The target is a helix-turn-helix DNA binding domain protein from Caudoviricetes.

Target sequence: MTKKAKSIQAERDTSTSKLQQKTLRNAYRHGMTWDDDEVSLLVNGIQKDQTTFEMAMALGRSYYSVQGARAHVRFAMDHINVIRKAAK

Starting nanobody, numbered sequentially along the chain: QVQLVETGGGLVQAGGSLRLSCAASGRTFSLYRMAWFRQAPGTEREFVALIDREGSTDYADSVKGRFVISRDNDKNMAYLQMNSLKSEDTAIYYCGAGRSRGKEYGDDEGVYAYWGQGTQVTVSS

A model of the two together, with the target as the first chain:
């Protein structure tokens, strides 16, 4: 069995449950609070079209943890003007 | 927060050797997998070598037997010893750091969270 060289893009066809299993082996940060550095990397990764799987591997977190964090960041960014106004 | 700075690039004759250094700032260098990638003009950044947290290594086929990656956790350094250099090794070399375990997916630039600015290596024939 050989790892597909360089082809993290081939993982697009892998089910999310398998991606979660693969990333759990690397999830050193599971259950830990997200620090500012991790949030910055998350935001940068969204802007660079980094995949959820890539971010999970880069951050040491599970696929589902990063998927949820990405959704929260996107929601906040999509509604930033409303959020800023309400926070006053 | 890891800042990476590559040094050691330069001009060298084919068949020669160079040693690249990657200096890392930060308290947790030992927790990162380190890698070298390179990019020639008009190409995408390509994998060269990685070294995981435990010292296990992997190499692109094009550099196996010629390049040696190493790390010194006490000095927060990663190194790439490049021997038997060829003109096709000409590129900007970048070091990267990520929190991935072992060698899996280590040839994908997207699994490295931090990058240096790069150092130019030019091999003249």
């Amino acid at each position: 069995m050989t790892k597909k060289a360089k082809s993290i893009q081939a993982e697009r066809d892998t089910s999310t449950s398998k991606l979660q299993q693969k990333t759990l082996r690397n999830a050193y940060r599971h259950g830990m609070t997200w620090d500012d550095d991790e949030v910055s990397l998350l935001v940068n990764g969204i802007q660079k079209d980094q995949t959820t799987f890539e971010m999970a591997m880069a951050l040491g977190r599970s696929y589902y943890s990063v998927q949820g964090a990405r959704a929260h960041v996107r929601f906040a960014m999509d509604h930033i003007n409303v959020i800023r106004k309400a926070a006053k | 927060q890891v800042q990476l700075v590559e040094t050691g690039g330069g001009l060298v004759q084919a068949g020669g050797s160079l040693r690249l250094s990657c200096a890392a700032s930060g308290r947790t260098f030992s927790l990162y997998r380190m890698a070298w990638f390179r990019q020639a003009p008009g190409t995408e950044r390509e994998f060269v070598a990685l070294i995981d947290r435990e010292g296990s290594t992997d190499y692109a086929d094009s550099v196996k037997g010629r390049f040696v990656i190493s790390r010194d956790n006490d000095k927060n350094m990663a190194y790439l010893q490049m021997n038997s250099l060829k003109s096709e090794d000409t590129a900007i070399y970048y070091c990267g750091a990520g929190r991935s375990r072992g060698k899996e997916y280590g040839d994908d630039e997207g699994v490295y969270a931090y990058w240096g600015q790069g150092t130019q290596v030019t091999v003249s024939s």

All structures and binding effects here are computed predictions, not laboratory measurements.

How would asparagine in place of Ser100, in the binder's CDR3 loop, change the interaction with the target?

Result: It is predicted to weaken it. The edit swaps a small hydroxyl for a longer amide, but neither version settles into a reliable pose, so no contact explains the loss. The starting design remains the parent sequence, the best so far and the base for each new edit.

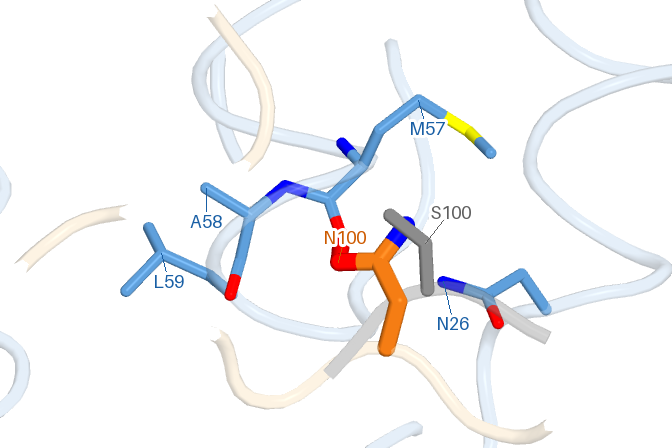
Asparagine in place of Ser100 near the target's Asn26 and Met57, with the old side chain gray, the new one orange and target residues blue. These views use one predicted model apiece and draw its polar contacts as dashes; some don't hold up in repeat predictions, and the text doesn't count them.

Would a variant with histidine in place of Ser100, proline in place of Arg101 and phenylalanine in place of Asp107 outcompete the parent sequence?

Result: No, it is predicted to lose. These CDR3 edits remove two charges and restrict the backbone. The binder's placement stays uncertain, and no single edit can be blamed.

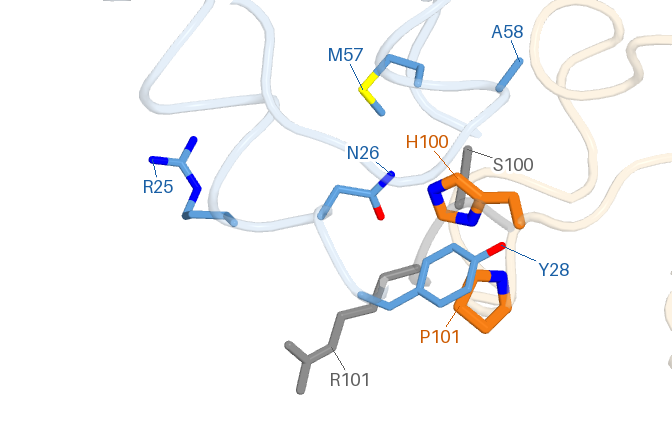
Histidine at 100 and proline at 101, with the target's Asn26, Tyr28 and Met57.

Does leucine in place of Asp107 make this binder stickier?

Result: No, it is modelled as less sticky. Leucine trades a CDR3 charge for a greasy surface, which generally helps only when there is something to bury it against. No dependable partner appears.

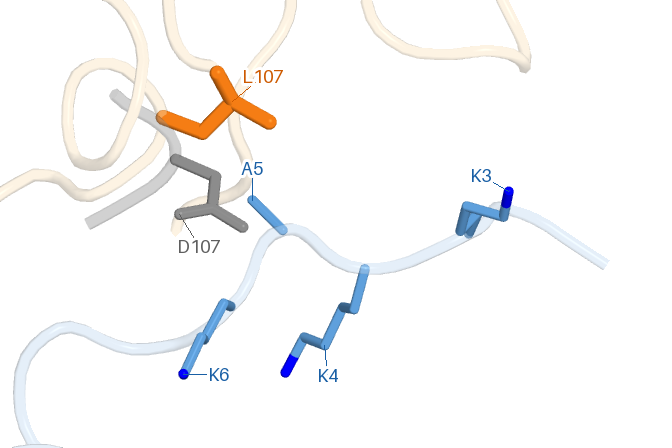
Leucine at 107, with the target's Lys3 through Lys6.

What would isoleucine in place of Lys103, also in CDR3, do to the interaction?

Result: Predicted binding likely wouldn't change. Where the lysine had no trustworthy placement, isoleucine rests against Ala5 in a target loop. Alanine offers little surface, which may be why this contact brings no clear gain. The edit is not kept.

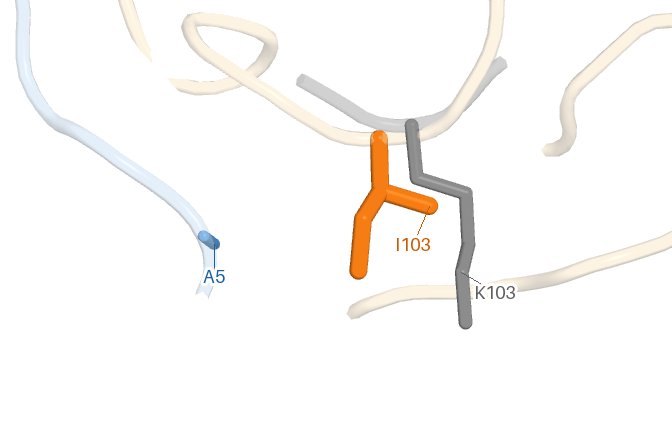
Isoleucine at 103, with the target's Ala5.

Would tryptophan in place of Arg101 win a contest with the parent sequence?

Result: No, the prediction has it losing. A broad aromatic ring replaces a flexible positive side chain in CDR3, yet the binder still finds no convincing fit. The cause of the loss is unclear.

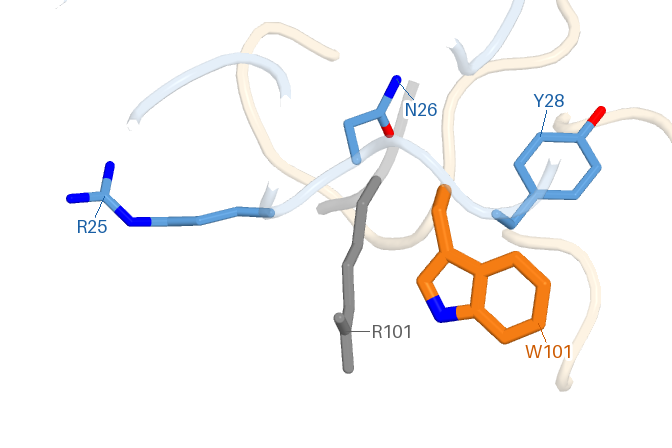
Tryptophan at 101, with the target's Arg25, Asn26 and Tyr28.

Is the binder stickier with tryptophan in place of Arg53 in CDR2, plus phenylalanine in place of Asp107 and proline in place of Ala113 in CDR3?

Result: No, it is expected to be less sticky. Two charged residues become aromatic and the loop's end stiffens, without a well-defined complex emerging to show which edit matters.

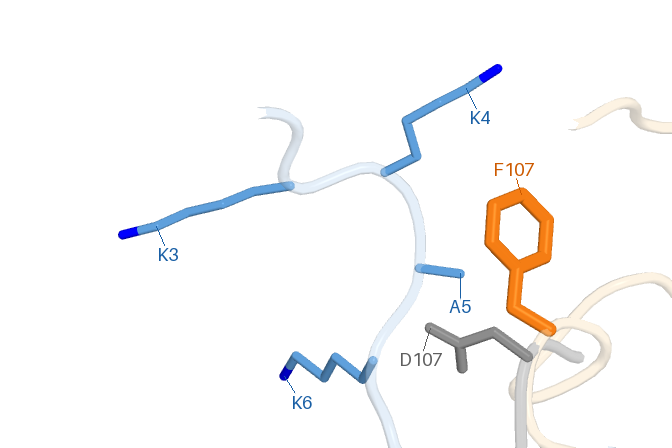
Phenylalanine at 107, with the target's Lys3 through Lys6.

How would aspartate in place of Tyr105 affect the interaction?

Result: It would weaken it, as modelled. The middle of CDR3 loses a large ring and gains a short acid. With both poses uncertain, this step cannot say what the ring touches.

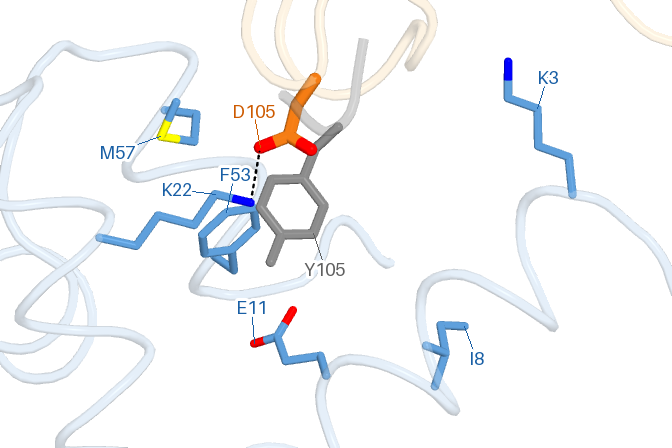
Aspartate at 105, with the target's Ile8, Glu11, Phe53 and Met57.

Could a variant with tyrosine in place of Arg101 and glutamate in place of both Tyr112 and Tyr114 beat the parent sequence?

Result: No, it is computed to fall behind. CDR3 becomes considerably more negative and gives up two rings near its end, but there are no reliable contacts to interpret.

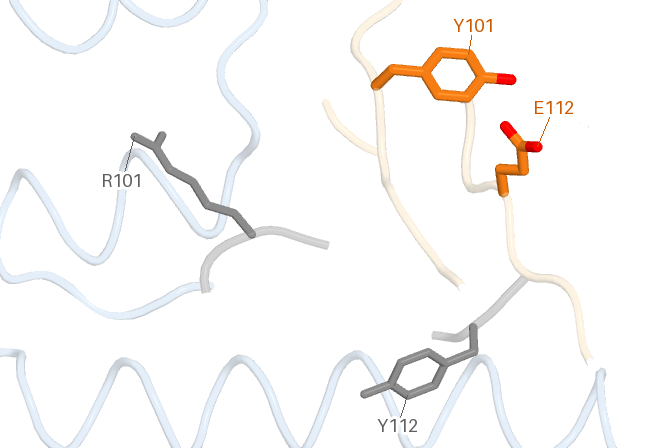
Tyrosine at 101 and glutamate at 112, with the old binder laid onto the new pose and no target residue close enough to draw.

Do tryptophan in place of Arg101, leucine in place of Tyr105 and leucine in place of Val111 make the binder stickier?

Result: No, less sticky in the prediction. This greasier CDR3 also lacks a settled pose. The tryptophan already fared worse alone, so the leucines' effects remain unknown.

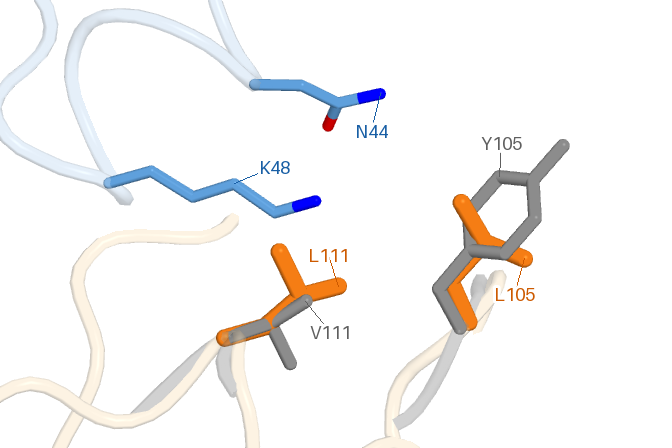
Leucines at 105 and 111, with the target's Asn44 and Lys48 and the old binder laid onto the new pose.

How would tyrosine in place of Arg99, early in CDR3, change the interaction?

Result: It is predicted to strengthen it greatly. The previously unplaced binder now has a defined pose. Tyr99 lies against the target's Tyr28, Arg29, Leu59 and Gly60, while its backbone hydrogen bonds to Asn26 and to the backbone of Ala58.

A neutral ring plausibly suits this patch because it can cover both aromatic and aliphatic surfaces, whereas arginine would bring a positive charge close to the target's Arg29. This variant becomes the parent sequence.

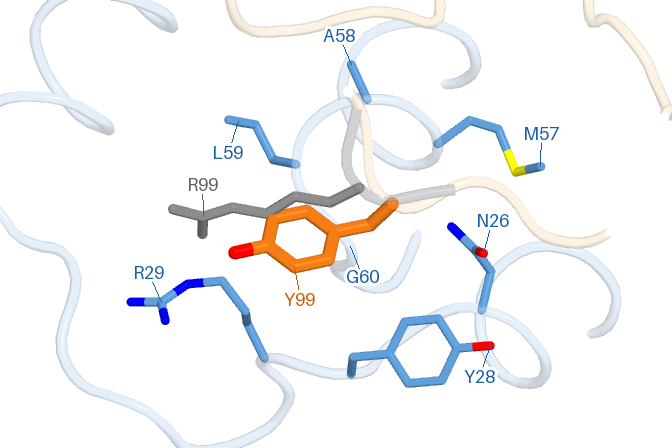
Tyrosine at 99, with the target's Tyr28, Arg29, Leu59 and Gly60.

Would aspartate in place of Tyr99 outcompete the new parent sequence?

Result: No, it is predicted to lose badly. The defined pose disappears along with the ring's packing. If avoiding repulsion from the target's Arg29 were enough, an acid should do well. Since both charged residues trail tyrosine, the broad, uncharged surface seems to be what counts.

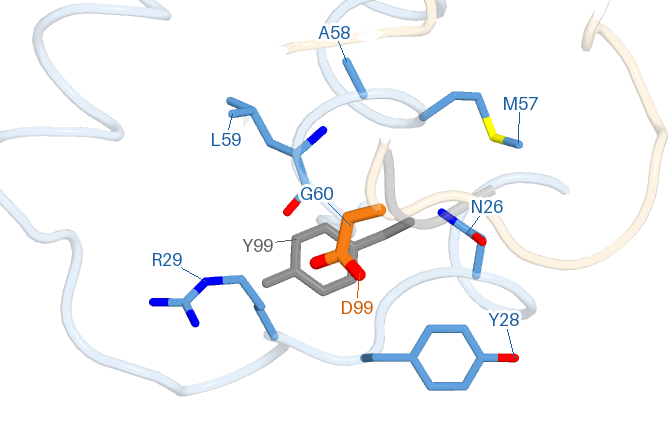
Aspartate at 99, with the target's Tyr28, Arg29, Leu59 and Gly60.

Does asparagine in place of Asp108, further along CDR3, make the binder stickier?

Result: No, it is modelled as about equally sticky. Asp108 touches the target's Ile8 and sits close to the similarly charged Glu54. Asparagine keeps the Ile8 contact and hydrogen bonds to Glu54 instead. That looks like better chemistry, but the contacts don't explain why no gain follows. Asp108 stays.

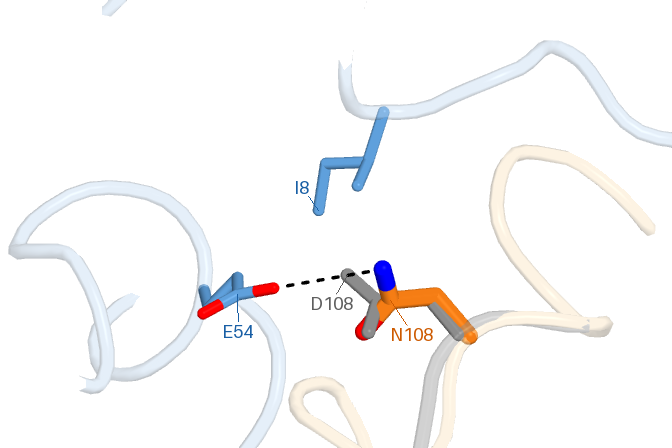
Asparagine at 108, with the target's Ile8 and Glu54.

What would isoleucine in place of Arg53, threonine in place of Lys103 and aspartate in place of Val111 do to the interaction?

Result: They are expected to weaken it sharply. In the parent sequence, CDR2's Arg53 leans on and hydrogen bonds to the target's Tyr28. In CDR3, Lys103 only grazes the target's Ala5, and Val111 nestles against helix residues Glu54 and Met57.

The variant has no reliable pose. Isoleucine cannot make arginine's side-chain hydrogen bond, and aspartate would put an acid beside Glu54. Either could hurt, but this step does not separate the edits.

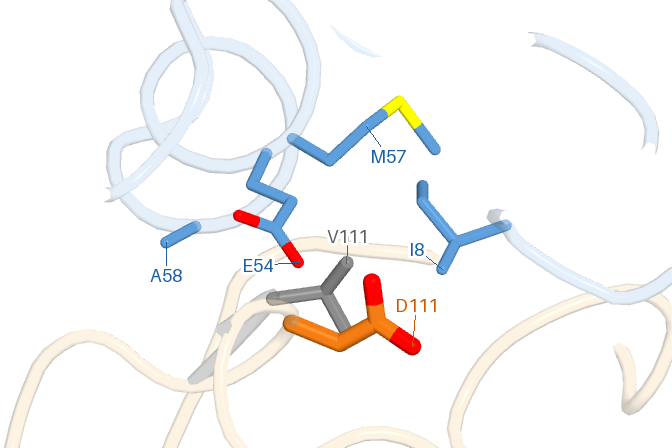
Aspartate at 111, laid onto the earlier pose, with the target's Glu54 and Met57.

Would a variant with aspartate in place of Glu104, in CDR3, outcompete the parent sequence?

Result: Yes, it is predicted to win. Glu104 merely brushes the target's Ala5, Lys6 and Arg25. Aspartate sits against Lys6 and hydrogen bonds to its backbone. The charge is unchanged, so the gain probably comes from reach: one carbon shorter, the acid meets the target's loop more neatly. Asp104 is carried forward.

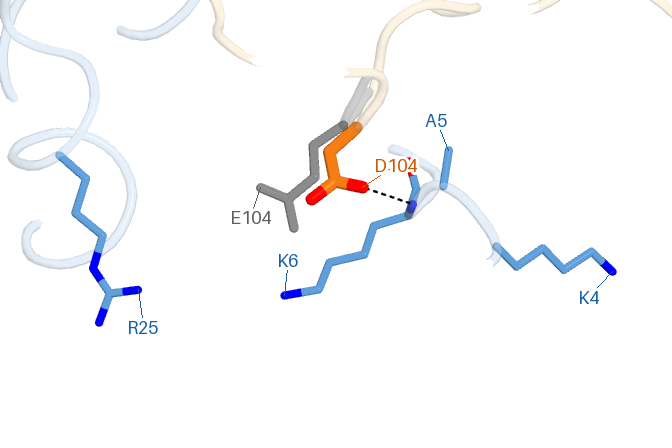
Aspartate at 104, with the target's Ala5, Lys6 and Arg25.

Is the binder stickier with asparagine in place of Tyr105?

Result: No, it is computed to be far less sticky. Tyr105 spans the target's Lys6, Ser7, Ile8, Glu11, Phe53 and Met57, hydrogen bonding to Glu11 and pairing backbones with Lys6. Asparagine retains only the Phe53 contact and adds a hydrogen bond to Lys22.

Other binder residues shift too. Asp104 leaves the target's Lys6 for Lys22, Asp108 loses Ile8, and framework residue Glu44 picks up a hydrogen bond to the backbone of the target's Lys3. The ring appears to anchor this stretch of CDR3 in a way a small polar residue cannot, consistent with the earlier aspartate here.

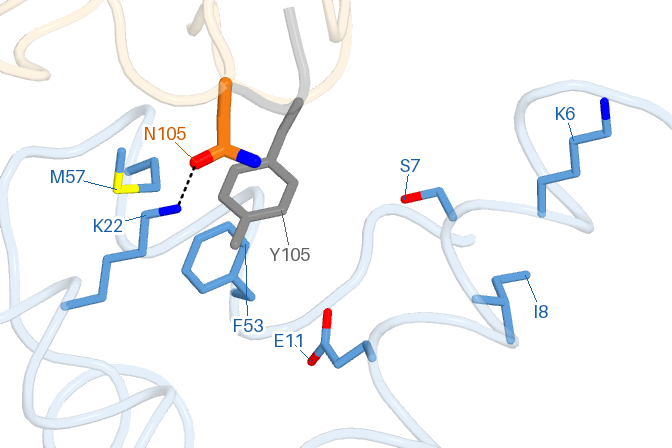
Asparagine at 105, with the target's Lys6, Ile8, Glu11, Lys22 and Phe53.

How would glycine in place of Ser100, lysine in place of Arg101 and proline in place of Tyr105 change the interaction?

Result: They would weaken it severely, according to the prediction. Ser100 hydrogen bonds to the backbone of the target's Met57. Arg101 bonds to and lies against Tyr28, and its backbone bonds to Asn26. After the edits, no dependable pose remains.

Glycine lacks serine's hydroxyl, and proline has neither tyrosine's aromatic ring nor a backbone NH to donate. Losing Tyr105 is a likely contributor given the previous step, though the other edits may share the blame.

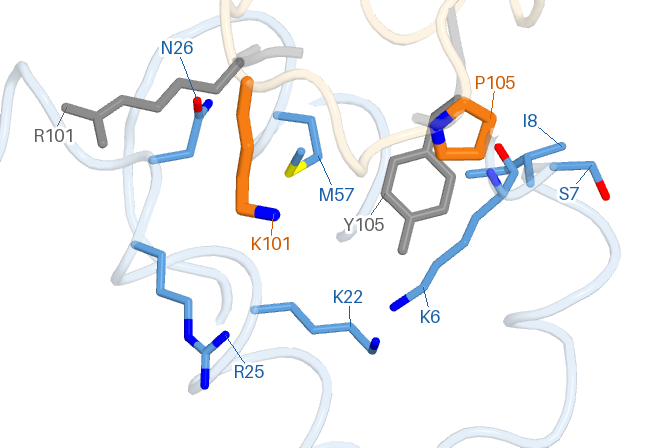
Proline at 105 and lysine at 101, laid onto the earlier pose, with the target's Lys6, Ile8, Asn26 and Met57.

Would a variant with asparagine in place of both Ser100 and Arg101, and proline in place of Glu109, beat the parent sequence?

Result: Yes, it is predicted to come out ahead. Where serine bonded to the backbone of the target's Met57, Asn100 pairs backbones with Met57, rests against it and hydrogen bonds to Asn26. Asn101 gives up arginine's hold on Tyr28 and only skims Asn26. Position 109 has no lasting target contact before or after.

Nearby, the binder's Arg53 gains a hydrogen bond to Asn26, while Tyr99 loses its backbone bond there and gains one with Met57. This rearranged network may explain the gain, but no single edit earns the credit. Asn100 alone hurt the starting design, so its effect may depend on its neighbors. All three edits are kept.

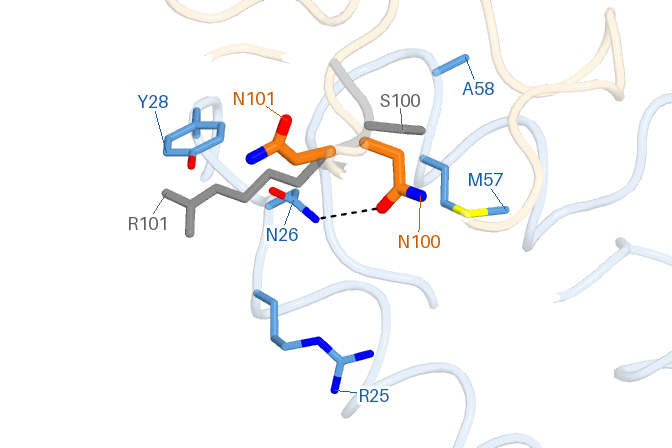
Asparagines at 100 and 101, with the target's Asn26, Tyr28 and Met57.

The best design overall carries Tyr99, Asn100, Asn101, Asp104 and Pro109. It is predicted to bind far better than the start, with moderate confidence in the modelled interface.

Final sequence: QVQLVETGGGLVQAGGSLRLSCAASGRTFSLYRMAWFRQAPGTEREFVALIDREGSTDYADSVKGRFVISRDNDKNMAYLQMNSLKSEDTAIYYCGAGYNNGKDYGDDPGVYAYWGQGTQVTVSS

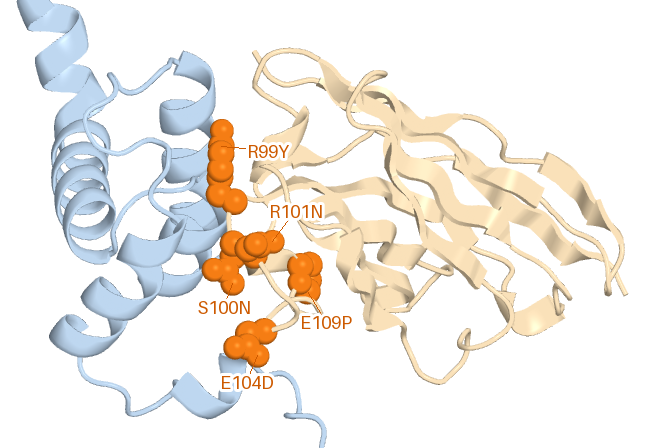
The whole final complex, with the target pale blue, the binder pale orange and side chains that differ from the start as orange spheres.

So what does this target want? The predictions favor two aromatic anchors in the binder's CDR3: Tyr99 against the target's Tyr28, Arg29, Leu59 and Gly60, and Tyr105 across Ile8, Phe53 and Met57, with a hydrogen bond to Glu11. They also favor a short acid at binder position 104 for the target's Lys6 backbone. Polar residues at binder positions 53 and 100 bond to the target's Asn26, and the binder's nonpolar Val111 meets Met57, though these were changed in the posed complex only in combinations.

Other modelled contacts have less evidence behind them. In CDR1, the binder's Arg27 forms salt bridges with the target's Asp35 and Asp37 despite sitting near Arg29, and Leu31 touches Tyr28. At the end of CDR3, Ala113 meets the target's Ala58, and Tyr114 lies on Leu41 and bonds to Asp37.

The predictions argue against arginine or aspartate at binder position 99 and small polar residues at 105. They also give little reason to add greasy side chains without a surface to receive them, or to expect that one tidier hydrogen bond, as at 108, will improve the whole design.